The target was a DUF493 domain-containing protein from a Lentisphaerota bacterium, possibly just one domain of it. The site comprised helical residues between Gly30 and Asp38 and between Gln76 and Ala80, along with neighbouring loops.

Target sequence: MQPFAIDEAEVYPATHHFRIIITAGSASRGAIEALLADFTVASPLQAGHASAGGRYQSLQVAVHLPCRADHLRLDQALRAIKGVRILL

Starting nanobody: QVQLQESGGGLVQAGGSLRLSCAKSGRTSGTNVVGWFRQAPGKEREFVAAINLDVGRTNYADSVKGRFTILRDKGMNTAYLQMNSLEPEDTAVYYCAALHLSRDGLEFTFFWGQGTQVTVSS

Here is the predicted structure of the unmutated complex.
Amino acid sequence: MQPFAIDEAEVYPATHHFRIIITAGSASRGAIEALLADFTVASPLQAGHASAGGRYQSLQVAVHLPCRADHLRLDQALRAIKGVRILL
Amino acid sequence: QVQLQESGGGLVQAGGSLRLSCAKSGRTSGTNVVGWFRQAPGKEREFVAAINLDVGRTNYADSVKGRFTILRDKGMNTAYLQMNSLEPEDTAVYYCAALHLSRDGLEFTFFWGQGTQVTVSS
């Protein structure tokens, strides 16, 4: 007798890695840092490569997400920060 | 309407300590996060530390980890920034900030305090 494998308990809790592309030099990084106080950070926000012209900056963070609701909340909040161009 | 009443700041010698406070009146939308940013002359305002006033979870800039501690007072809706082992590079205007989701739900912004000067002499 086996349960079906498709439900929230088999996906969460999980550590999810976010890659966030922001406009370089914008206030976006500070706002993301403040927002992360709402979440359990597994690996701190770190800068990655900038674009060749320096116009965009990649940021990476790992966040422990206990449930789908928290995952959606973080996704929506990050997209609500001015200067966030791409969220992967 | 959210208002931030901040206090603290002043002149201190390197290696010294200061404590800033920020009381938030009213409720912000989307989150209950309060924190500090700082701005040195000729530089951009930068993140220092933040705390969720409801649950006490914190986040720190790398430059202050281990030296600064952000704390809350349950029931007073107040955050404190304990600054230890101060260095001349910590000299800046420190602004309390409260994170707020706009009325249309599309953008996070900040409510800002008026700022307090922290000066660390060598």
């Amino acid at each position: 007798m086996q349960p079906f494998a498709i439900d929230e308990a088999e996906v969460y809790p999980a550590t999810h890695h976010f890659r966030i592309i922001i406009t370089a030099g914008s206030a976006s990084r500070g706002a993301i840092e403040a927002l992360l106080a709402d979440f359990t950070v597994a690996s701190p926000l770190q800068a990655g490569h900038a674009s060749a012209g320096g116009r965009y900056q990649s940021l990476q963070v790992a966040v422990h997400l206990p449930c789908r609701a928290d995952h959606l909340r973080l996704d929506q909040a990050l997209r609500a920060i001015k200067g966030v161009r791409i969220l992967l | 309407q959210v208002q931030l009443q901040e206090s603290g700041g002043g002149l201190v010698q390197a290696g010294g300590s200061l404590r800033l406070s920020c009381a938030k009146s009213g409720r912000t939308s989307g989150t209950n996060v309060v924190g500090w940013f700082r701005q040195a002359p000729g530089k951009e305002r930068e993140f220092v530390a933040a705390i969720n006033l409801d649950v006490g979870r914190t986040n720190y800039a790398d430059s202050v980890k281990g030296r600064f501690t952000i704390l809350r007072d349950k029931g007073m809706n107040t955050a404190y920034l304990q600054m230890n082992s101060l260095e001349p590079e910590d000299t800046a205007v420190y602004y309390c900030a409260a994170l707020h989701l706009s009325r249309d739900g599309l953008e996070f912004t900040f409510f800002w305090g008026q700022g307090t000067q922290v000066t660390v002499s060598s």

Residues were numbered sequentially along each chain, without an antibody numbering scheme. All structures were predicted, and each outcome came from a model's assessment of the interface, not from an experiment. Each variant was built on the baseline, the best design up to that point, and compared with it.

The first variant put aspartate in place of Glu107 and alanine in place of Phe108, both in CDR3. Glu107 had rested against the target's Lys82, while Phe108 had lain on Ala77, Ala80 and Ile81 and shared a backbone hydrogen bond with Ala80. Computed binding went down. Asp107 only grazed Ala80, and Ala108 retained Ala80 and Ile81 but lost Ala77 and the hydrogen bond. The binder's Val33 also left the target's Ala34. Shortening both side chains probably loosened the fit.

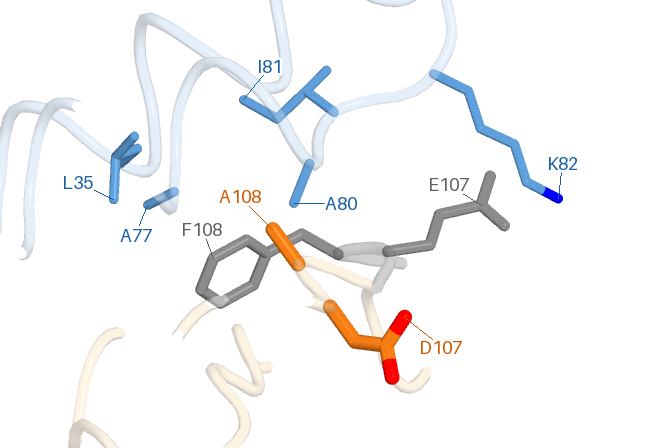
Asp107 and Ala108 near target Ala77, Ala80, Ile81 and Lys82, with old side chains gray, new ones orange and target residues blue. These views use one predicted model apiece and draw its polar contacts as dashes; the text counts only contacts that most of the models share.

Next came leucine in place of Phe108 and tyrosine in place of Phe110, whose ring had covered the target's Ala31 and Ala34. Computed binding went down sharply, and no reliable pose emerged. A hydroxyl may have suited the small nonpolar alanines poorly, but the two changes could not be separated.

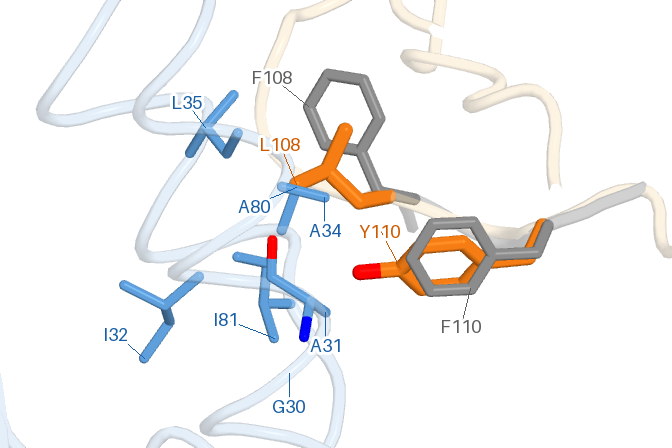
Leu108 and Tyr110, overlaid on the earlier pose, near target Ala31, Ala34, Ala80 and Ile81.

In CDR2, asparagine was tried in place of Arg57, which had leaned on the target's Ala37 and Phe39 and hydrogen-bonded to Thr40. Computed binding went up, and this became the baseline. Asn57 merely brushed Ala37, Asp38, Phe39 and Thr40, so the contacts did not explain the gain.

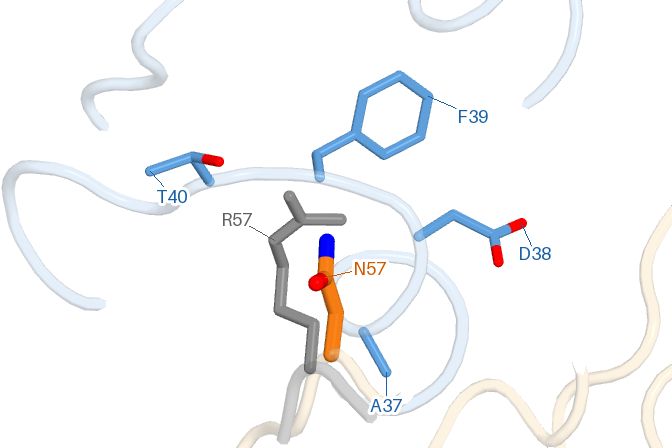
Asparagine in place of Arg57, beside target Ala37, Asp38, Phe39 and Thr40.

Another variant combined histidine in place of Ala50 in CDR2 with alanine in place of Leu99 in CDR3. The old residues had touched the target's Ala34 and Leu35, respectively. Computed binding went far down, with no dependable placement of the binder. Histidine may have crowded the helix, or alanine may have left a gap over Leu35.

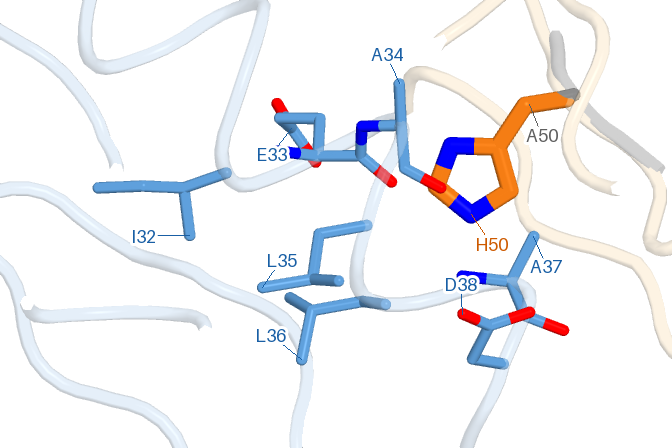
Histidine in place of Ala50, overlaid on the earlier pose, near target Glu33, Ala34 and Ala37.

Threonine in place of Ile51 was paired with aspartate in place of Asn59, both in CDR2. Ile51 had hardly reached the target's Ala37, while Asn59 had contacted Leu36 and Ala37 and hydrogen-bonded to the backbone of Glu33. Computed binding went down steeply, leaving the pose uncertain. Aspartate lacks asparagine's hydrogen-bond donor and might have been repelled by Glu33, though the threonine could also have been responsible.

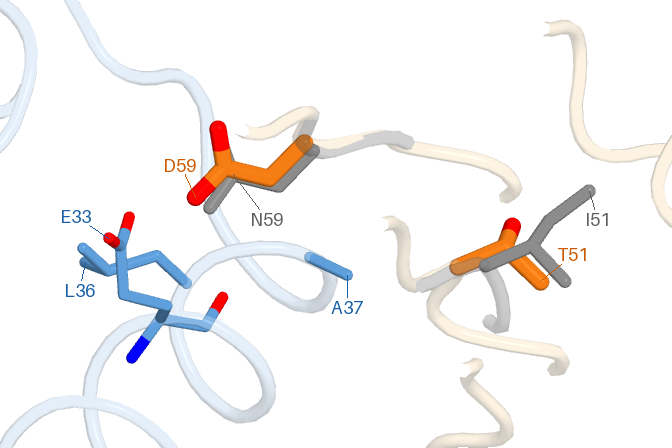
Asp59 and Thr51, overlaid on the earlier pose, near target Glu33, Leu36 and Ala37.

Phenylalanine in place of Ile51, at the fringe of the target's Ala37, was then tested alone. Computed binding went down heavily, and the model could not settle on a complex. So marginal a contact did not account for this. The position usually faces the nanobody's core, so a ring may have disturbed the support for CDR2.

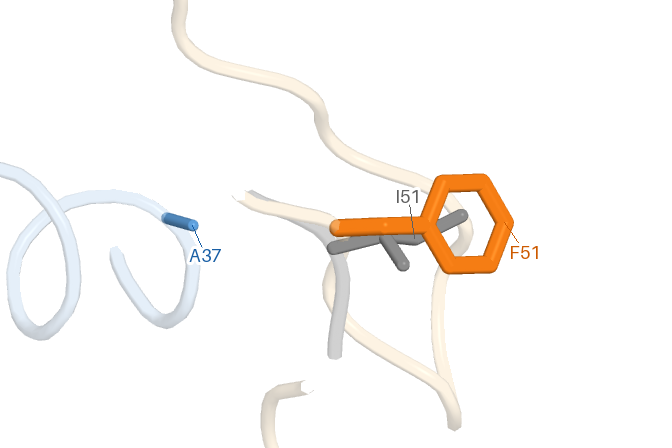
Phenylalanine in place of Ile51, with target Ala37.

In CDR1, serine went in place of Thr31, a hydrogen-bond partner of the target's Asp38. Computed binding went down, although Ser31 kept that bond. The contacts offered no explanation, but threonine's extra methyl group may have helped hold the hydroxyl in position.

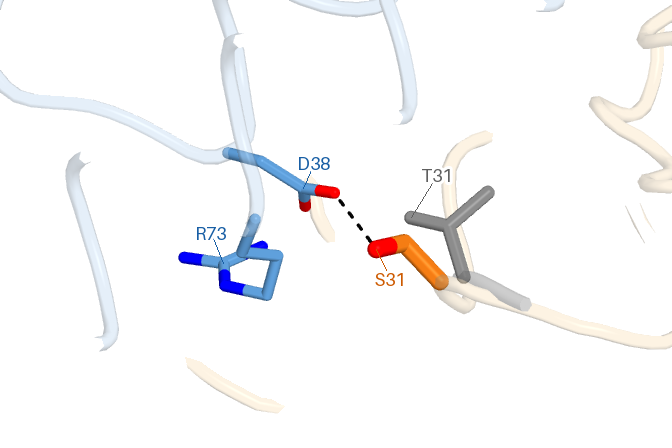
Serine in place of Thr31, with target Asp38 and Arg73.

Asparagine in place of Leu99 altered the CDR3 residue lying against the target's Leu35. Computed binding went down by a wide margin, without a trustworthy pose. An amide is similar in size to leucine's side chain but costly to shield from water, which suggested that this spot needed a nonpolar partner.

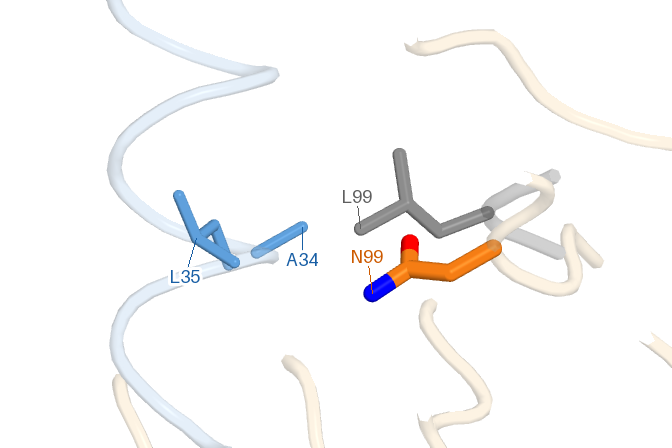
Asparagine in place of Leu99, with target Ala34 and Leu35.

Serine was put in place of Asn52, the CDR2 residue that hydrogen-bonded to the target's Asp38. Computed binding went a long way down, and the binder's position became unclear. Serine can also donate a hydrogen bond, but it may have been too short to reach the carboxylate.

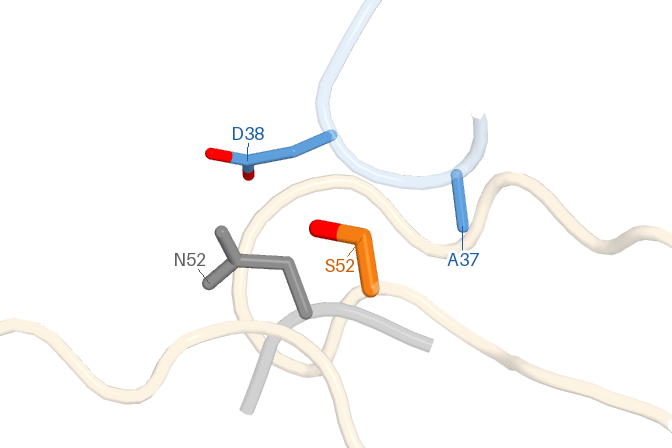
Serine in place of Asn52, with target Ala37 and Asp38.

Tryptophan in place of Leu99 came together with aspartate in place of Glu107, changing the partners of the target's Leu35 and Lys82. Computed binding went down sharply, and no convincing complex was predicted. Tryptophan, though hydrophobic, may have been too bulky. Aspartate had also appeared in an earlier losing pair, so neither change could be singled out.

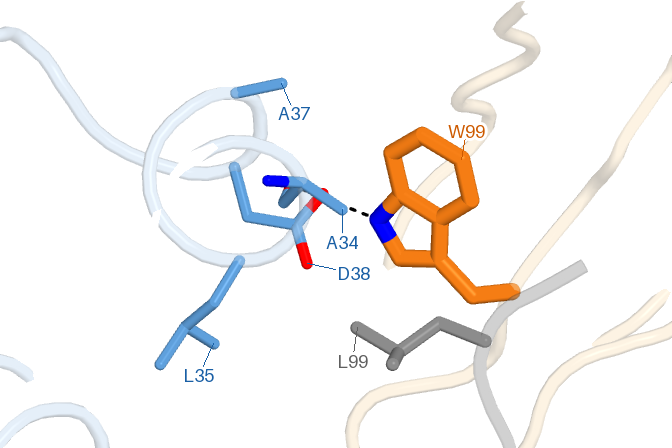
Tryptophan in place of Leu99, with target Ala34, Leu35, Ala37 and Asp38.

Further along CDR3, phenylalanine was tried in place of Leu101, which had only skimmed the target's Ala80. Computed binding went far down, with the pose unresolved. That faint contact explained little, although the ring might have crowded the helix or reshaped the loop.

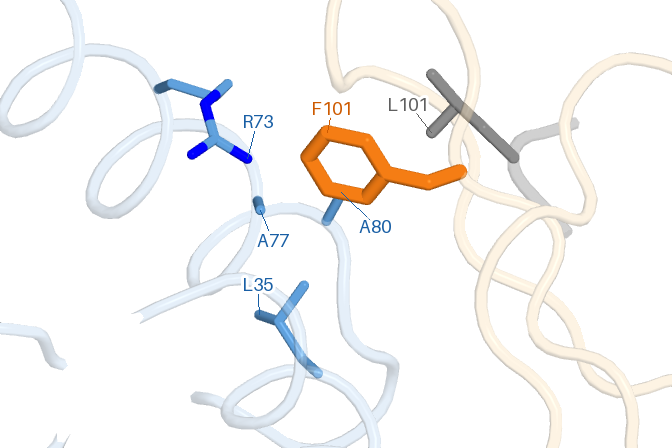
Phenylalanine in place of Leu101, overlaid on the earlier pose, near target Leu35, Arg73, Ala77 and Ala80.

One variant carried phenylalanine in place of Asn57 and valine in place of Phe110. Asn57 had sat lightly beside the target's Ala37 to Thr40, and Phe110 against Ala31 and Ala34. Computed binding went down steeply, and no pose could be trusted. The ring may have fitted badly by the partly polar loop, or valine may have fallen short of the helix.

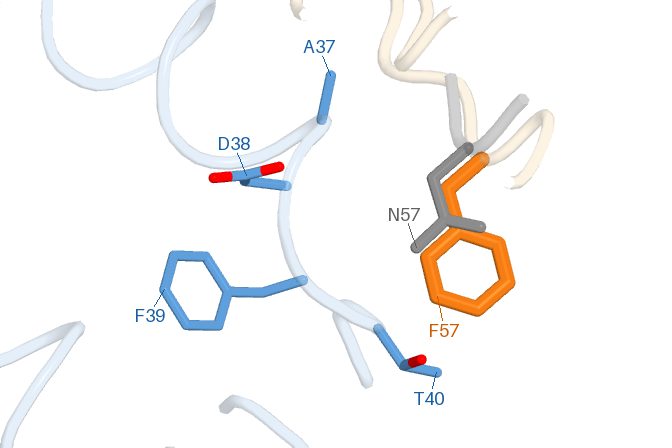
Phenylalanine in place of Asn57, with target Ala37, Asp38, Phe39 and Thr40.

Glutamate in place of Ile51 and aspartate in place of Asn57 changed two residues that had lightly touched the target around Ala37. Computed binding went down heavily, with no credible arrangement of the chains. Added negative charge near the target's Asp38 was one plausible cause, and a charge in the nanobody's core was another.

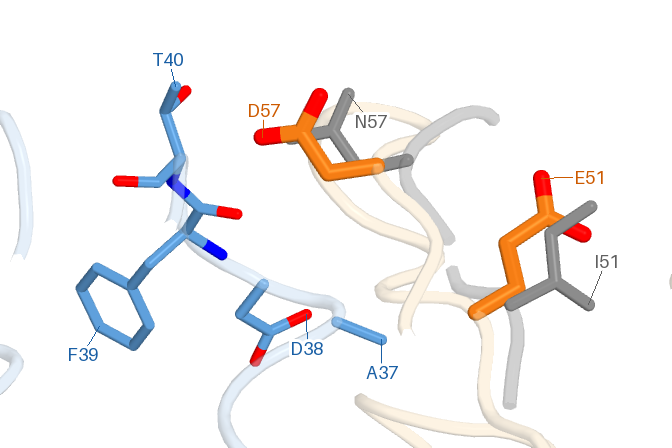
Asp57 and Glu51, overlaid on the earlier pose, near target Ala37, Asp38, Phe39 and Thr40.

Threonine in place of Phe108 and leucine in place of Phe110 removed the rings that had covered the target's Ala77, Ala80 and Ile81 and its Ala31 and Ala34, respectively. Computed binding went up, and both changes joined Asn57 in the baseline. Thr108 kept the contacts with Ala80 and Ile81 and the backbone bond to Ala80, and gained a hydrogen bond to the backbone of Ala77. Leu110 rested on Ala31 alone. The binder's Phe47 and Ala50 lost touch with the target's Ala34, as did Glu107 with Lys82. The new bond near the helix end may have outweighed these losses, but neither change was tested alone.

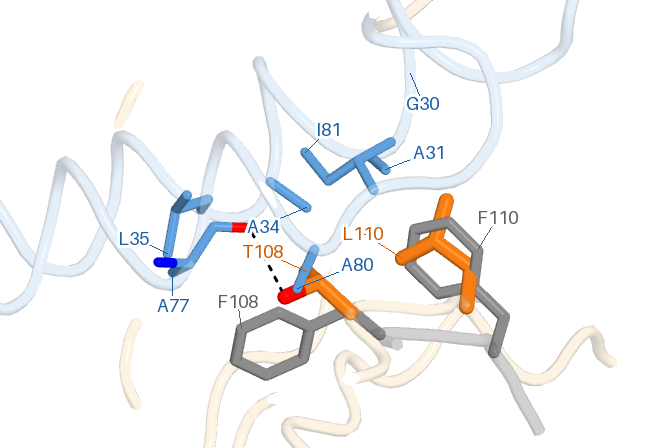
Thr108 and Leu110, with target Ala31, Ala34, Ala77, Ala80 and Ile81.

Arginine was then placed in CDR1 in place of Val33, which had nestled against the target's Ala34 and Ala37. Computed binding went far down, and the model found no firm pose. Despite the nearby Asp38, a long charged side chain probably had no room against these alanines.

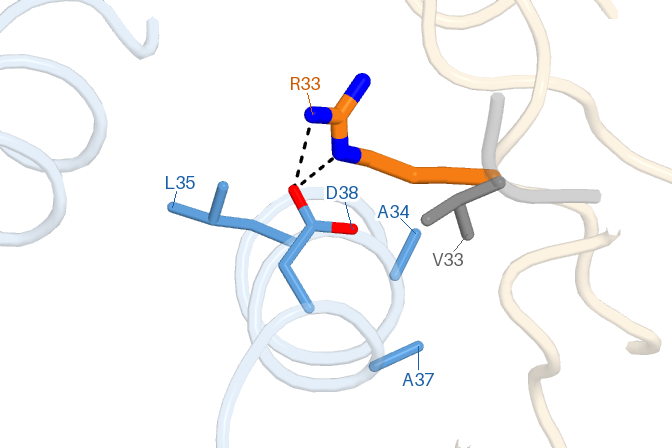
Arginine in place of Val33, with target Ala34, Leu35, Ala37 and Asp38.

Lysine in place of Asn52 changed a hydrogen-bond partner of the target's Asp38. Computed binding went down sharply, again without a reliable complex. A salt bridge was conceivable, but this result and the serine variant together suggested that asparagine's length and geometry mattered more than charge.

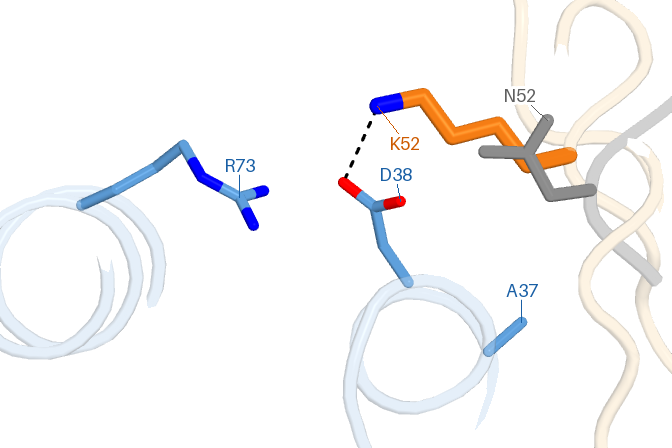
Lysine in place of Asn52, with target Ala37, Asp38 and Arg73.

Tyrosine was tried in place of Asn59, which in this baseline hydrogen-bonded to the target's Glu33, including its backbone, and touched Leu36 and Ala37. Computed binding went up, and the change was carried forward. Tyr59 lay against Glu33, Leu36, Ala37 and Val41 and hydrogen-bonded to the backbone of Leu45. The ring probably covered more nonpolar surface while its hydroxyl anchored it to the loop.

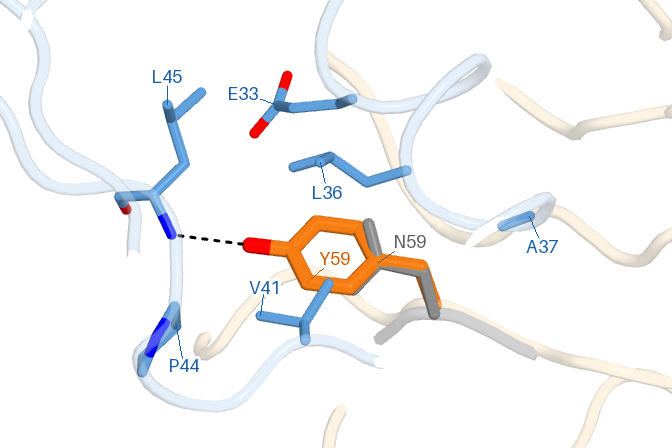
Tyrosine in place of Asn59, with target Glu33, Leu36, Ala37, Val41 and Leu45.

Tryptophan in place of Tyr59 enlarged the ring that spanned the target's helix and the loop at Val41 and Leu45. Computed binding went down. Trp59 kept the same packing partners, added Pro44 and hydrogen-bonded to Glu33, but lost the bond to Leu45. That link was apparently worth more than the extra surface.

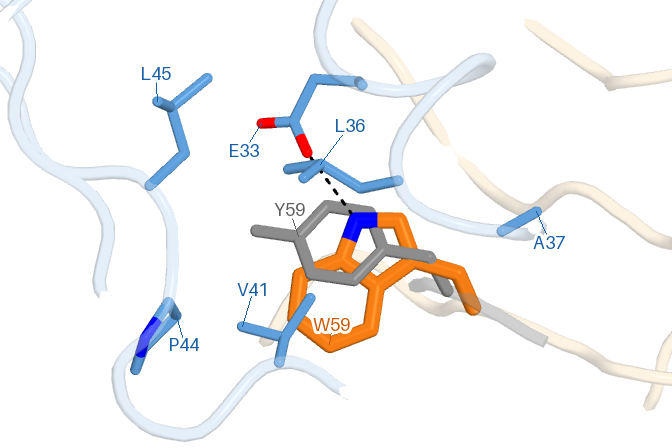
Tryptophan in place of Tyr59, with target Glu33, Leu36, Val41, Pro44 and Leu45.

The best design therefore carried Asn57, Tyr59, Thr108 and Leu110. Its computed binding was far above that of the starting nanobody, and its interface was predicted with confidence.

Final sequence: QVQLQESGGGLVQAGGSLRLSCAKSGRTSGTNVVGWFRQAPGKEREFVAAINLDVGNTYYADSVKGRFTILRDKGMNTAYLQMNSLEPEDTAVYYCAALHLSRDGLETTLFWGQGTQVTVSS

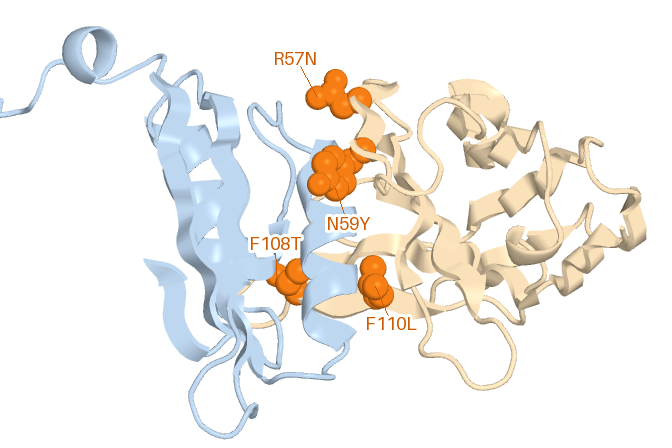
The final complex, with the target pale blue, the binder pale orange and side chains that differ from the start as orange spheres.

Overall, the predictions favored compact nonpolar side chains along the target's first site helix: binder Val33 on Ala34 and Ala37, Leu99 on Leu35, and Leu110 on Ala31. The framework's Phe37 and Phe47 flanked them, against the target's Gly30 and Glu33. The target's Asp38 was best served by the neutral hydrogen-bond partners Thr31 and Asn52. At the edges, the predictions favored residues that combined packing with hydrogen bonds to the target's backbone: Tyr59 reaching Leu45, and Thr108, adopted together with Leu110, reaching Ala77 and Ala80. Asparagine was preferred to arginine at binder position 57.

The binder changes to avoid were long positive side chains at 33 or 52, serine at 31 or 52, a polar amide at 99, tryptophan at 59, and phenylalanine at 51 or 101, where the original residues made little contact yet mattered. Added acids near the target's Glu33 and Asp38 also looked unfavorable, although they were tested only alongside other changes.